# Designing a minibinder for a Gillisia conjugative element protein

The target is an integrative and conjugative element protein (TIGR02256 family) from Gillisia sp. Hel_I_86, possibly just one domain of it.

Target sequence: MFRMQLVDVLYHKSVLEVFSSEIEKFGLIETGGVLLGYNQNNQLIITRATDGGPKAIHEDFYFQADSHYIDMIIDMEYANSDGKIGYVGEWHSHPQIYPTPSEVDLNSLLEITESSKTTNILLIIGAVDFDNTKFIDQTISIIKKFNENKFYSLNQIIF

Starting binder, 64 residues: MLISYNELRQFARDALREGMDKGEILREILPALAYMLEKAEQGDEQAKKDLANGIVSFIRVARR

Predicted starting complex, target first:
Amino acid sequence: MFRMQLVDVLYHKSVLEVFSSEIEKFGLIETGGVLLGYNQNNQLIITRATDGGPKAIHEDFYFQADSHYIDMIIDMEYANSDGKIGYVGEWHSHPQIYPTPSEVDLNSLLEITESSKTTNILLIIGAVDFDNTKFIDQTISIIKKFNENKFYSLNQIIF
Amino acid sequence: MLISYNELRQFARDALREGMDKGEILREILPALAYMLEKAEQGDEQAKKDLANGIVSFIRVARR
């Protein structure tokens, strides 16, 4: 398992490969998907990232995943892992130098955390490209723990 | 008036989805960038980030 080292969140190498592949494919148009994994030893382990699916909406400043596609993947991973691997969050690319979560993104993170009663993550990757010139991309990870009245945020540079 | 990057992003998203003329979109964004610049010159660290993101968004719309 490849680690993008912060103490609380660990990523399988395949997750980073999905991020890179999707961002390369869509460029400055937003893309995203969901994150699958589990919690263990006060760590959030992310084992898989999805793309958005065939009916996803990809726009300059908006992304919406294909919910049927996403639900099917979540159900398969849950069944194939005997209930160990499930939904742990979502990821988006934004055309921003300083990735900034929207209020909608934060509200969604709150809602899913409260309904699932688990720790969840929102990961936003800044994806900027000007005529084949690329700025340094940054990420922000917003983590919400169930029964806590605050968000945890971590800044990272993936690229 | 748009005063934060999140308001600018929401506006640009909605305007592009509704097919608004890009010249009109850029004209609405310019006052927001001017405001962010003024705040950034006053030392507002969030405004500096908003300005950087807003300039990227302005260029993205202009190049459509």
């Amino acid at each position: 398992m490849f680690r993008m080292q912060l103490v609380d969140v660990l990523y399988h190498k395949s997750v980073l490969e999905v991020f890179s592949s999707e961002i390369e494919k869509f460029g400055l148009i937003e893309t995203g998907g969901v994150l699958l994994g589990y919690n263990q030893n006060n760590q959030l382990i992310i084992t898989r990232a999805t793309d958005g699916g065939p009916k996803a909406i990809h726009e300059d400043f908006y992304f919406q995943a294909d919910s049927h596609y996403i639900d099917m993947i979540i159900d398969m991973e849950y069944a194939n892992s005997d209930g160990k691997i499930g939904y742990v969050g979502e990821w988006h690319s934004h055309p921003q130098i300083y990735p900034t979560p929207s209020e909608v993104d934060l509200n969604s993170l709150l809602e899913i955390t409260e309904s699932s009663k688990t720790t969840n993550i929102l990961l936003i990757i800044g994806a900027v490209d000007f005529d084949n010139t690329k700025f340094i991309d940054q990420t922000i990870s917003i983590i919400k723990k169930f029964n806590e009245n605050k968000f945890y945020s971590l800044n990272q540079i993936i690229f | 008036m748009l005063i934060s990057y999140n308001e600018l992003r929401q506006f640009a998203r909605d305007a592009l989805r509704e097919g608004m003329d890009k010249g009109e979109i850029l004209r609405e964004i310019l006052p927001a960038l001017a405001y962010m610049l003024e705040k950034a010159e006053q030392g507002d660290e969030q405004a500096k980030k908003d300005l950087a993101n807003g300039i990227v968004s302005f260029i993205r719309v202009a190049r459509r």

The target's site combines strand residues Glu59, Tyr62, His94 and Pro95 with loop residues including Leu28, Glu30, Asp60, Phe61, Gln96, Ile97 and Tyr98. The binder faces it with helices 1 and 3.

All structures and binding changes here come from computation, not measurement. Each round makes substitutions in the incumbent, the best design so far. Residues belong to the binder unless labelled as the target's.

## Round 1: Ile59 to Arg

Should Ile59 to Arg be considered a gain-of-binding variant? No, predicted binding falls sharply. Ile59, on helix 3, lies against target Phe130, whereas the arginine variant cannot be placed reliably. A long, charged side chain may suit this greasy spot poorly.

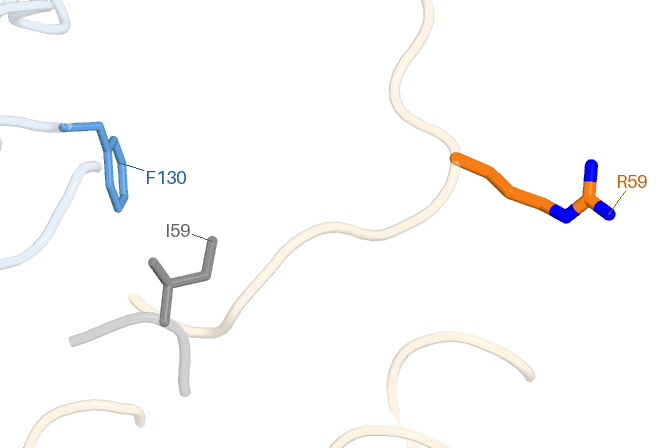
Ile59 to Arg near target Phe130, overlaid on the earlier pose, with the old side chain gray, the new one orange and target residues blue. The close-ups each come from a single predicted structure, whose polar contacts are dashed; some don't hold up in repeat predictions, and the text doesn't count them.

## Round 2: Leu16 to Val

Does Leu16 to Val reduce binding to the target? Yes, it is predicted to. Leu16 reaches from helix 1 to target Asp60 and Phe61. Valine is shorter and less comfortable in a helix, and either could matter, but the variant's pose is uncertain.

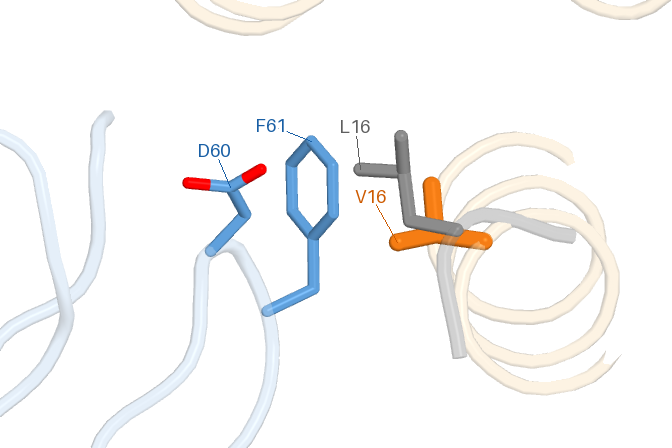
Leu16 to Val beside target Asp60 and Phe61.

## Round 3: Ser4 to Thr and Tyr5 to Asp

Would swapping the incumbent for this double variant improve our hit? No, it is a predicted setback. Ser4, in a loop, has no lasting target contact, while Tyr5 on helix 1 rests on target Gln96. No trustworthy pose emerges, and the two effects cannot be separated.

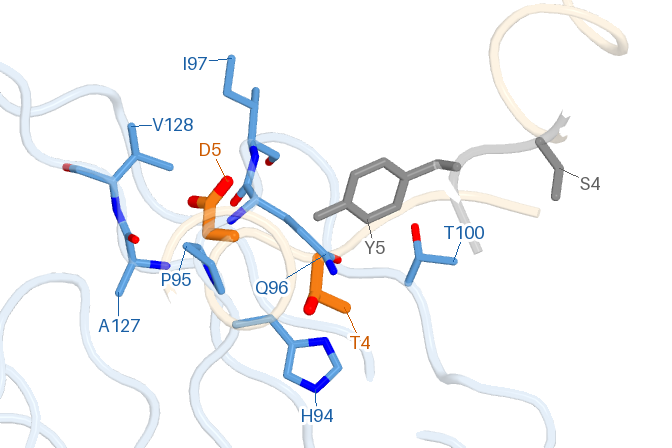
Ser4 to Thr and Tyr5 to Asp, overlaid on the earlier pose near target Pro95, Gln96 and Ile97.

## Round 4: Asn6 to Phe

Should Asn6 to Phe count as a gain of binding? No, it is expected to lose binding. Asn6, on helix 1, hydrogen-bonds to the backbone of target Pro101. The variant's placement is unresolved, but a bulky ring with no polar group probably fits this loop badly.

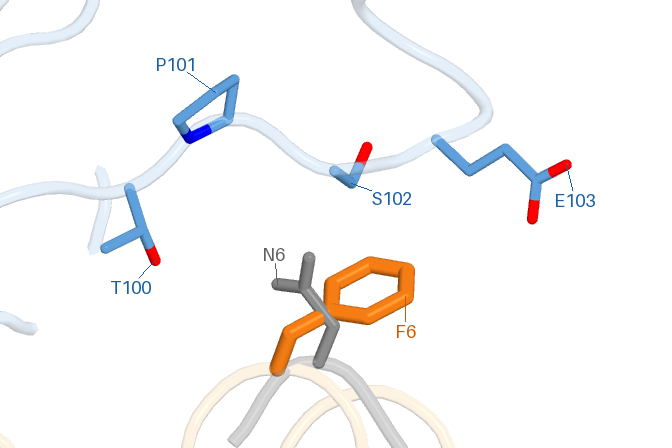
Asn6 to Phe beside target Thr100, Pro101 and Ser102.

## Round 5: Asn53 to Thr

Does Asn53 to Thr reduce binding? Yes, modelled binding drops. From helix 3, Asn53 touches target Gln96 and Tyr98, and hydrogen-bonds to target Thr100 and the backbone of target Ile97 and Tyr98. The variant has no dependable pose, perhaps because a short hydroxyl cannot replace an amide that both donates and accepts bonds.

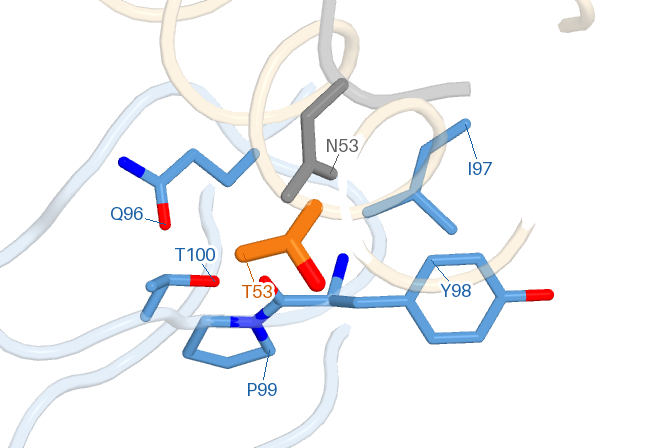
Asn53 to Thr, overlaid on the earlier pose near target Gln96, Ile97 and Tyr98.

## Round 6: Leu16 to Phe and Arg17 to Ala

Would adopting Leu16 to Phe with Arg17 to Ala improve our hit? No, the prediction is a step back. On helix 1, Leu16 meets target Asp60 and Phe61, and Arg17 forms a salt bridge with target Glu59. Crowding or the missing charge could be responsible, and the unsettled pose cannot tell us which.

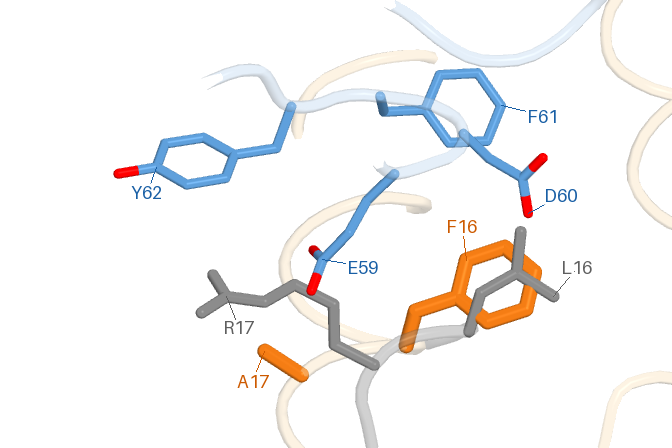
Leu16 to Phe and Arg17 to Ala beside target Glu59, Asp60 and Phe61.

## Round 7: Asn6 to Phe and Lys49 to Tyr

Is Asn6 to Phe with Lys49 to Tyr a gain-of-binding variant? No, the computed loss is large. Asn6 bonds to the backbone of target Pro101, and Lys49 on helix 3 lies against target Tyr98. Phe6 alone cost less, so Tyr49 seems to add harm, though no convincing pose shows how.

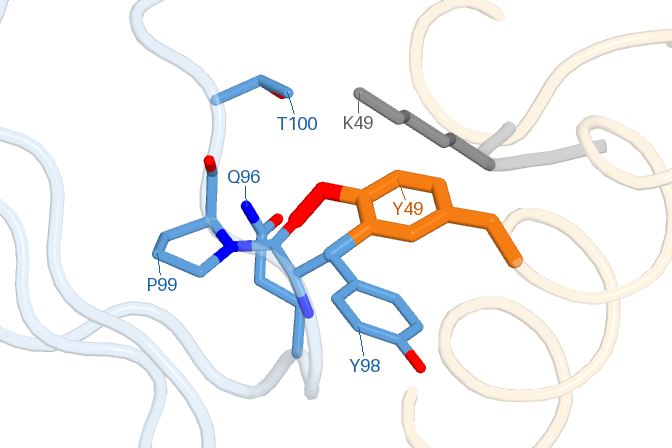
Lys49 to Tyr near target Gln96 and Tyr98.

## Round 8: Arg13 to Lys

Does Arg13 to Lys reduce binding? Yes, predicted binding weakens. Arg13, on helix 1, leans on target Phe61 and Tyr62. Lysine keeps the charge but leaves the pose in doubt, suggesting that arginine's flat guanidinium group suits these rings better.

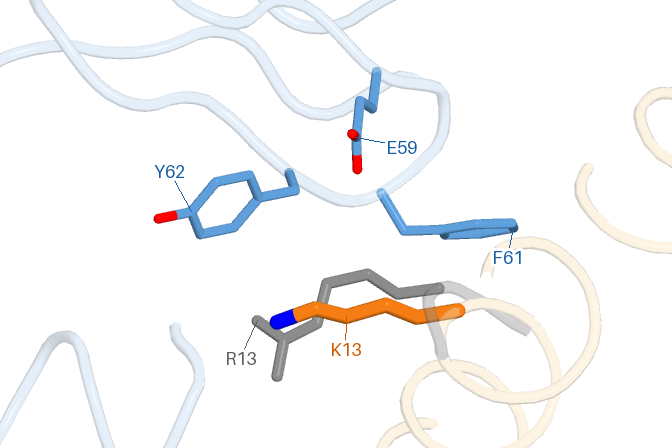
Arg13 to Lys beside target Glu59, Phe61 and Tyr62.

## Round 9: Ile3 to Lys and Arg60 to Ile

Would replacing the incumbent with this pair improve our hit? Yes, the predicted improvement is large, and both substitutions carry forward. Loop position 3 makes no steady target contact before or after. On helix 3, Arg60 touches target Leu28 and forms a salt bridge with target Asp60, whereas Ile60 nestles against target Asp60, Phe61 and Pro95.

Nonpolar packing plausibly outweighs losing both that bridge and Asn6's bond to target Pro101, although Lys3 may also contribute.

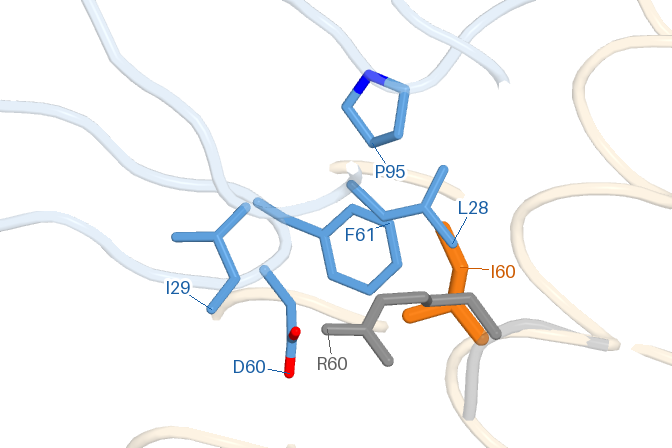
Arg60 to Ile among target Leu28, Asp60, Phe61 and Pro95.

## Round 10: Val56 to Ala

Should Val56 to Ala be considered a gain of binding? No, it is expected to bind far less well. In the incumbent, Val56 on helix 3 touches target Ile97 and Phe130. Alanine keeps only the latter, probably leaving a hydrophobic gap, and Tyr5 loses a hydrogen bond to target Gln96.

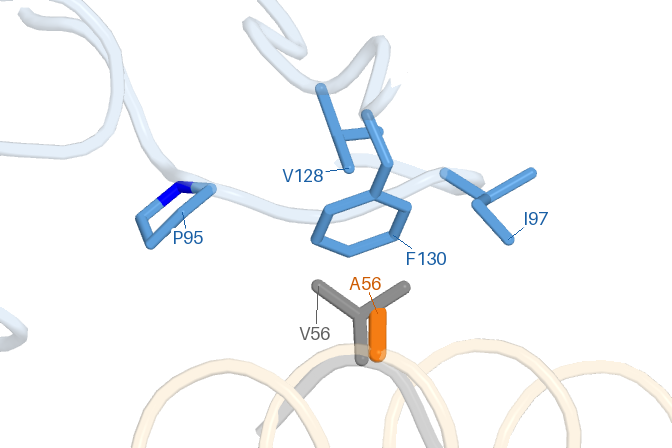
Val56 to Ala near target Ile97, Val128 and Phe130.

## Round 11: Asn6 to His and Asn53 to Ser

Do Asn6 to His and Asn53 to Ser reduce binding? Yes, by a wide predicted margin. Asn6 only grazes target Thr100 and Pro101, and His6 merely brushes target Ser102. Ser53 hardly reaches the target, forfeiting the backbone bonds to target Ile97 and Tyr98, while Tyr5, Ala52 and Val56 also shed contacts. This echoes the threonine result, though His6 may share the blame.

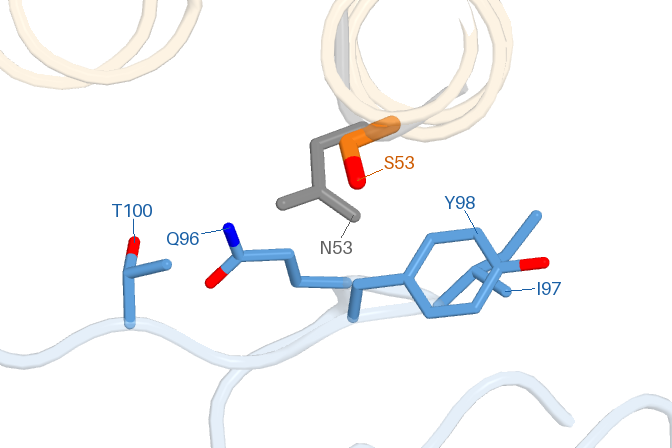
Asn53 to Ser beside target Gln96, Ile97 and Tyr98.

## Round 12: Val56 to Phe and Ile60 to Met

Would switching to Val56 to Phe with Ile60 to Met improve our hit? No, it is a major predicted setback. Phe56 keeps target Ile97 and trades target Phe130 for Val128. Met60 touches target Leu28 instead of Asp60, Phe61 and Pro95. Ile59 and Val61 lose their packing too, so either or both of the larger side chains may unseat helix 3.

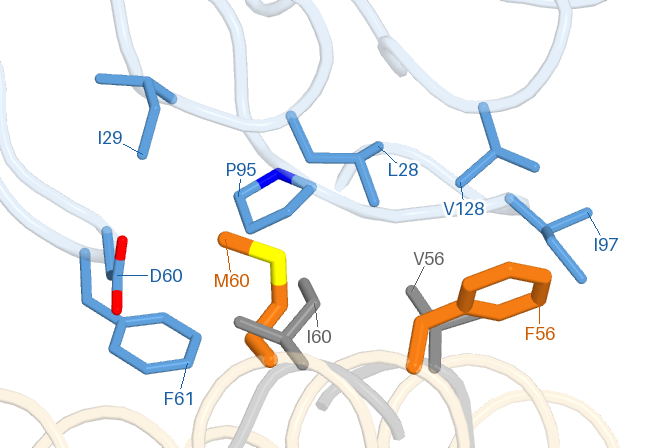
Val56 to Phe and Ile60 to Met near target Leu28, Phe61, Pro95 and Ile97.

## Round 13: Ala12 to His

Is Ala12 to His a gain-of-binding variant? No, computed binding drops steeply. Both side chains touch target Phe61 from helix 1, but with histidine, Leu16 and Ser57 lose that ring and Val56 loses target Phe130. Alanine's small size apparently lets its neighbors close in.

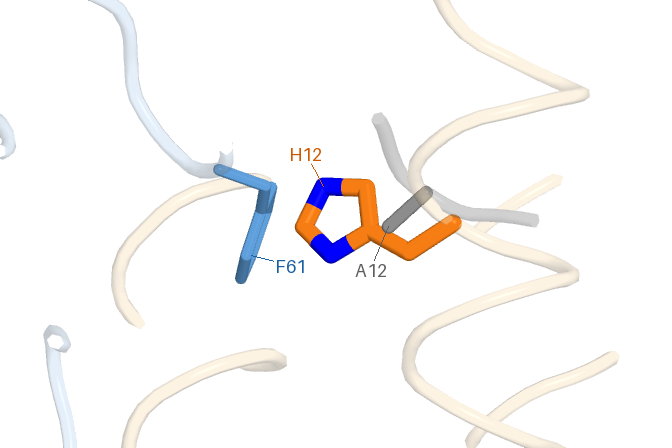
Ala12 to His against target Phe61.

## Round 14: Arg9 to Phe and Lys49 to Leu

Do Arg9 to Phe and Lys49 to Leu reduce binding? Yes, severely, according to the prediction. Arg9, on helix 1, forms a salt bridge with target Glu30 and hydrogen-bonds to target His94 and the backbone of target Phe61. Lys49 rests on target Tyr98. The variant finds no clear pose. Phenylalanine cannot make Arg9's polar bonds, a likely cost, but neither substitution is isolated.

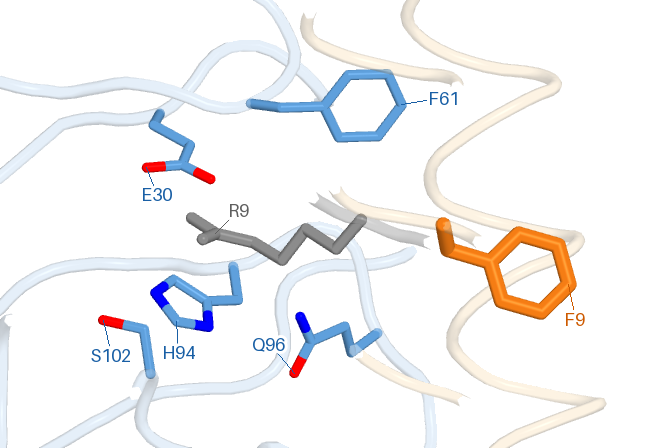
Arg9 to Phe, overlaid on the earlier pose near target Glu30, Phe61 and His94.

## Round 15: Tyr5 to Asp

Would swapping the incumbent for the Tyr5 to Asp variant improve our hit? Yes, it is a predicted improvement and becomes the incumbent. Asp5 keeps tyrosine's hydrogen bond to target Gln96 without its packing. Asn6 now bonds to target Gln96 and the backbone of target Pro101, and touches target Thr100, while Val56 and Ile59 leave target Phe130.

The smaller residue may let helix 1 settle against the loop. Its different showing in round 3 could reflect Thr4 or the earlier background.

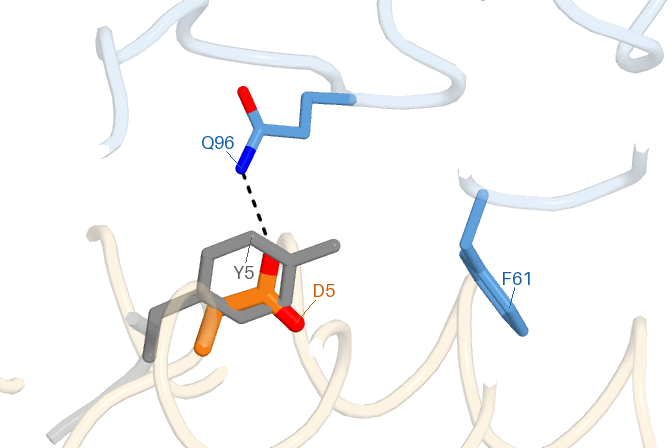
Tyr5 to Asp near target Phe61 and Gln96.

## Round 16: Ile60 to Lys

Should Ile60 to Lys count as a gain of binding? No, the modelled loss is large. Lysine retains contact with target Leu28, Asp60 and Phe61 and adds backbone hydrogen bonds to the first two, but loses target Pro95. Asn6 leaves target Ser102, and Val56 and Ile59 regain target Phe130 to no avail. With Lys3 unchanged, this supports a preference for compact, nonpolar packing at position 60.

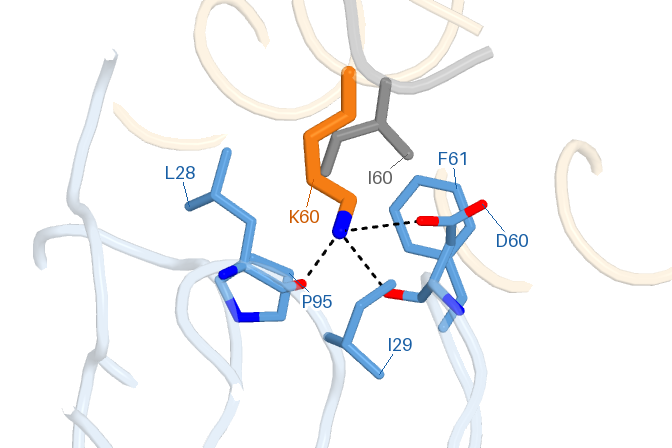
Ile60 to Lys among target Leu28, Asp60, Phe61 and Pro95.

## Round 17: Arg9 to Gln

Does Arg9 to Gln reduce binding? Yes, predicted binding is much weaker. Arg9 pairs with target Glu30 and lies against target Phe61, His94 and Gln96. The variant docks differently, with Gln9 bonding to the backbone of target Ile74 and touching target Asp75 and Tyr78. Arginine's charge and reach appear to anchor the original pose.

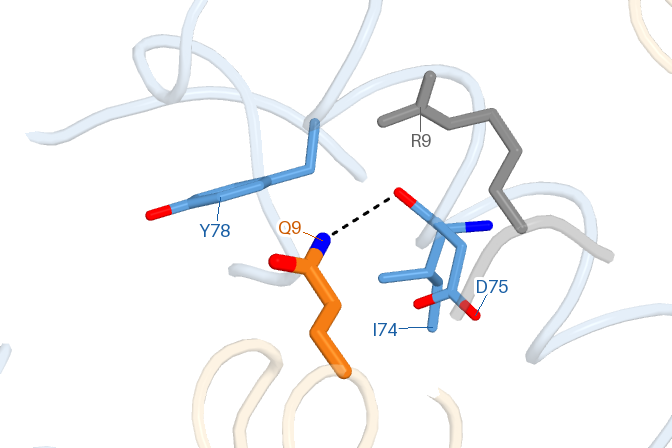
Arg9 to Gln near target Ile74, Asp75 and Tyr78, with the earlier binder overlaid on the variant's pose.

## The final design

The best design comes from round 15 and carries Ile3 to Lys, Tyr5 to Asp and Arg60 to Ile. It is predicted to bind far better than the starting binder, with a confidently modelled interface.

Final sequence: MLKSDNELRQFARDALREGMDKGEILREILPALAYMLEKAEQGDEQAKKDLANGIVSFIIVARR

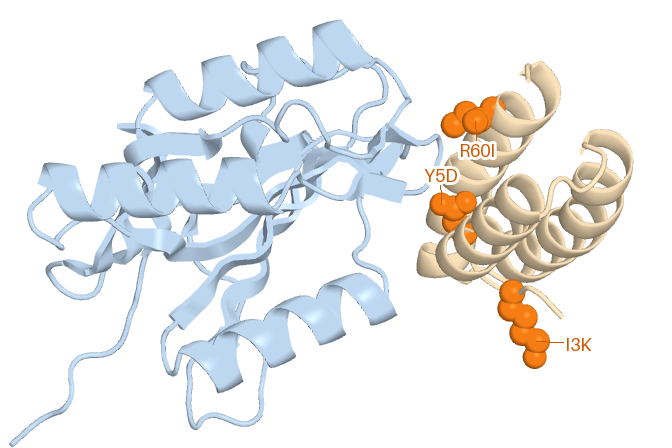
The final complex, with the target pale blue, the binder pale orange and side chains that differ from the start as orange spheres.

## What this target wants

The predictions favor close packing around target Phe61, with tiny Ala12, Leu16, Arg13 and branched, nonpolar Ile60, which also reaches target Pro95. Mid-sized Val56 suits target Ile97, while contact with target Phe130 appears dispensable.

They also favor specific polar anchors: Arg9 at target Glu30, Asn53 along the backbone of target Ile97 and Tyr98, and, alongside Lys3 and Ile60, the small Asp5 and Asn6 at target Gln96. Lys49 and Arg17 remain, though neither is tested alone.

The models argue against bulk at positions 6 and 12, shorter side chains at 9, 16, 53 and 56, lysine at 13, and long positive side chains at 59 and 60.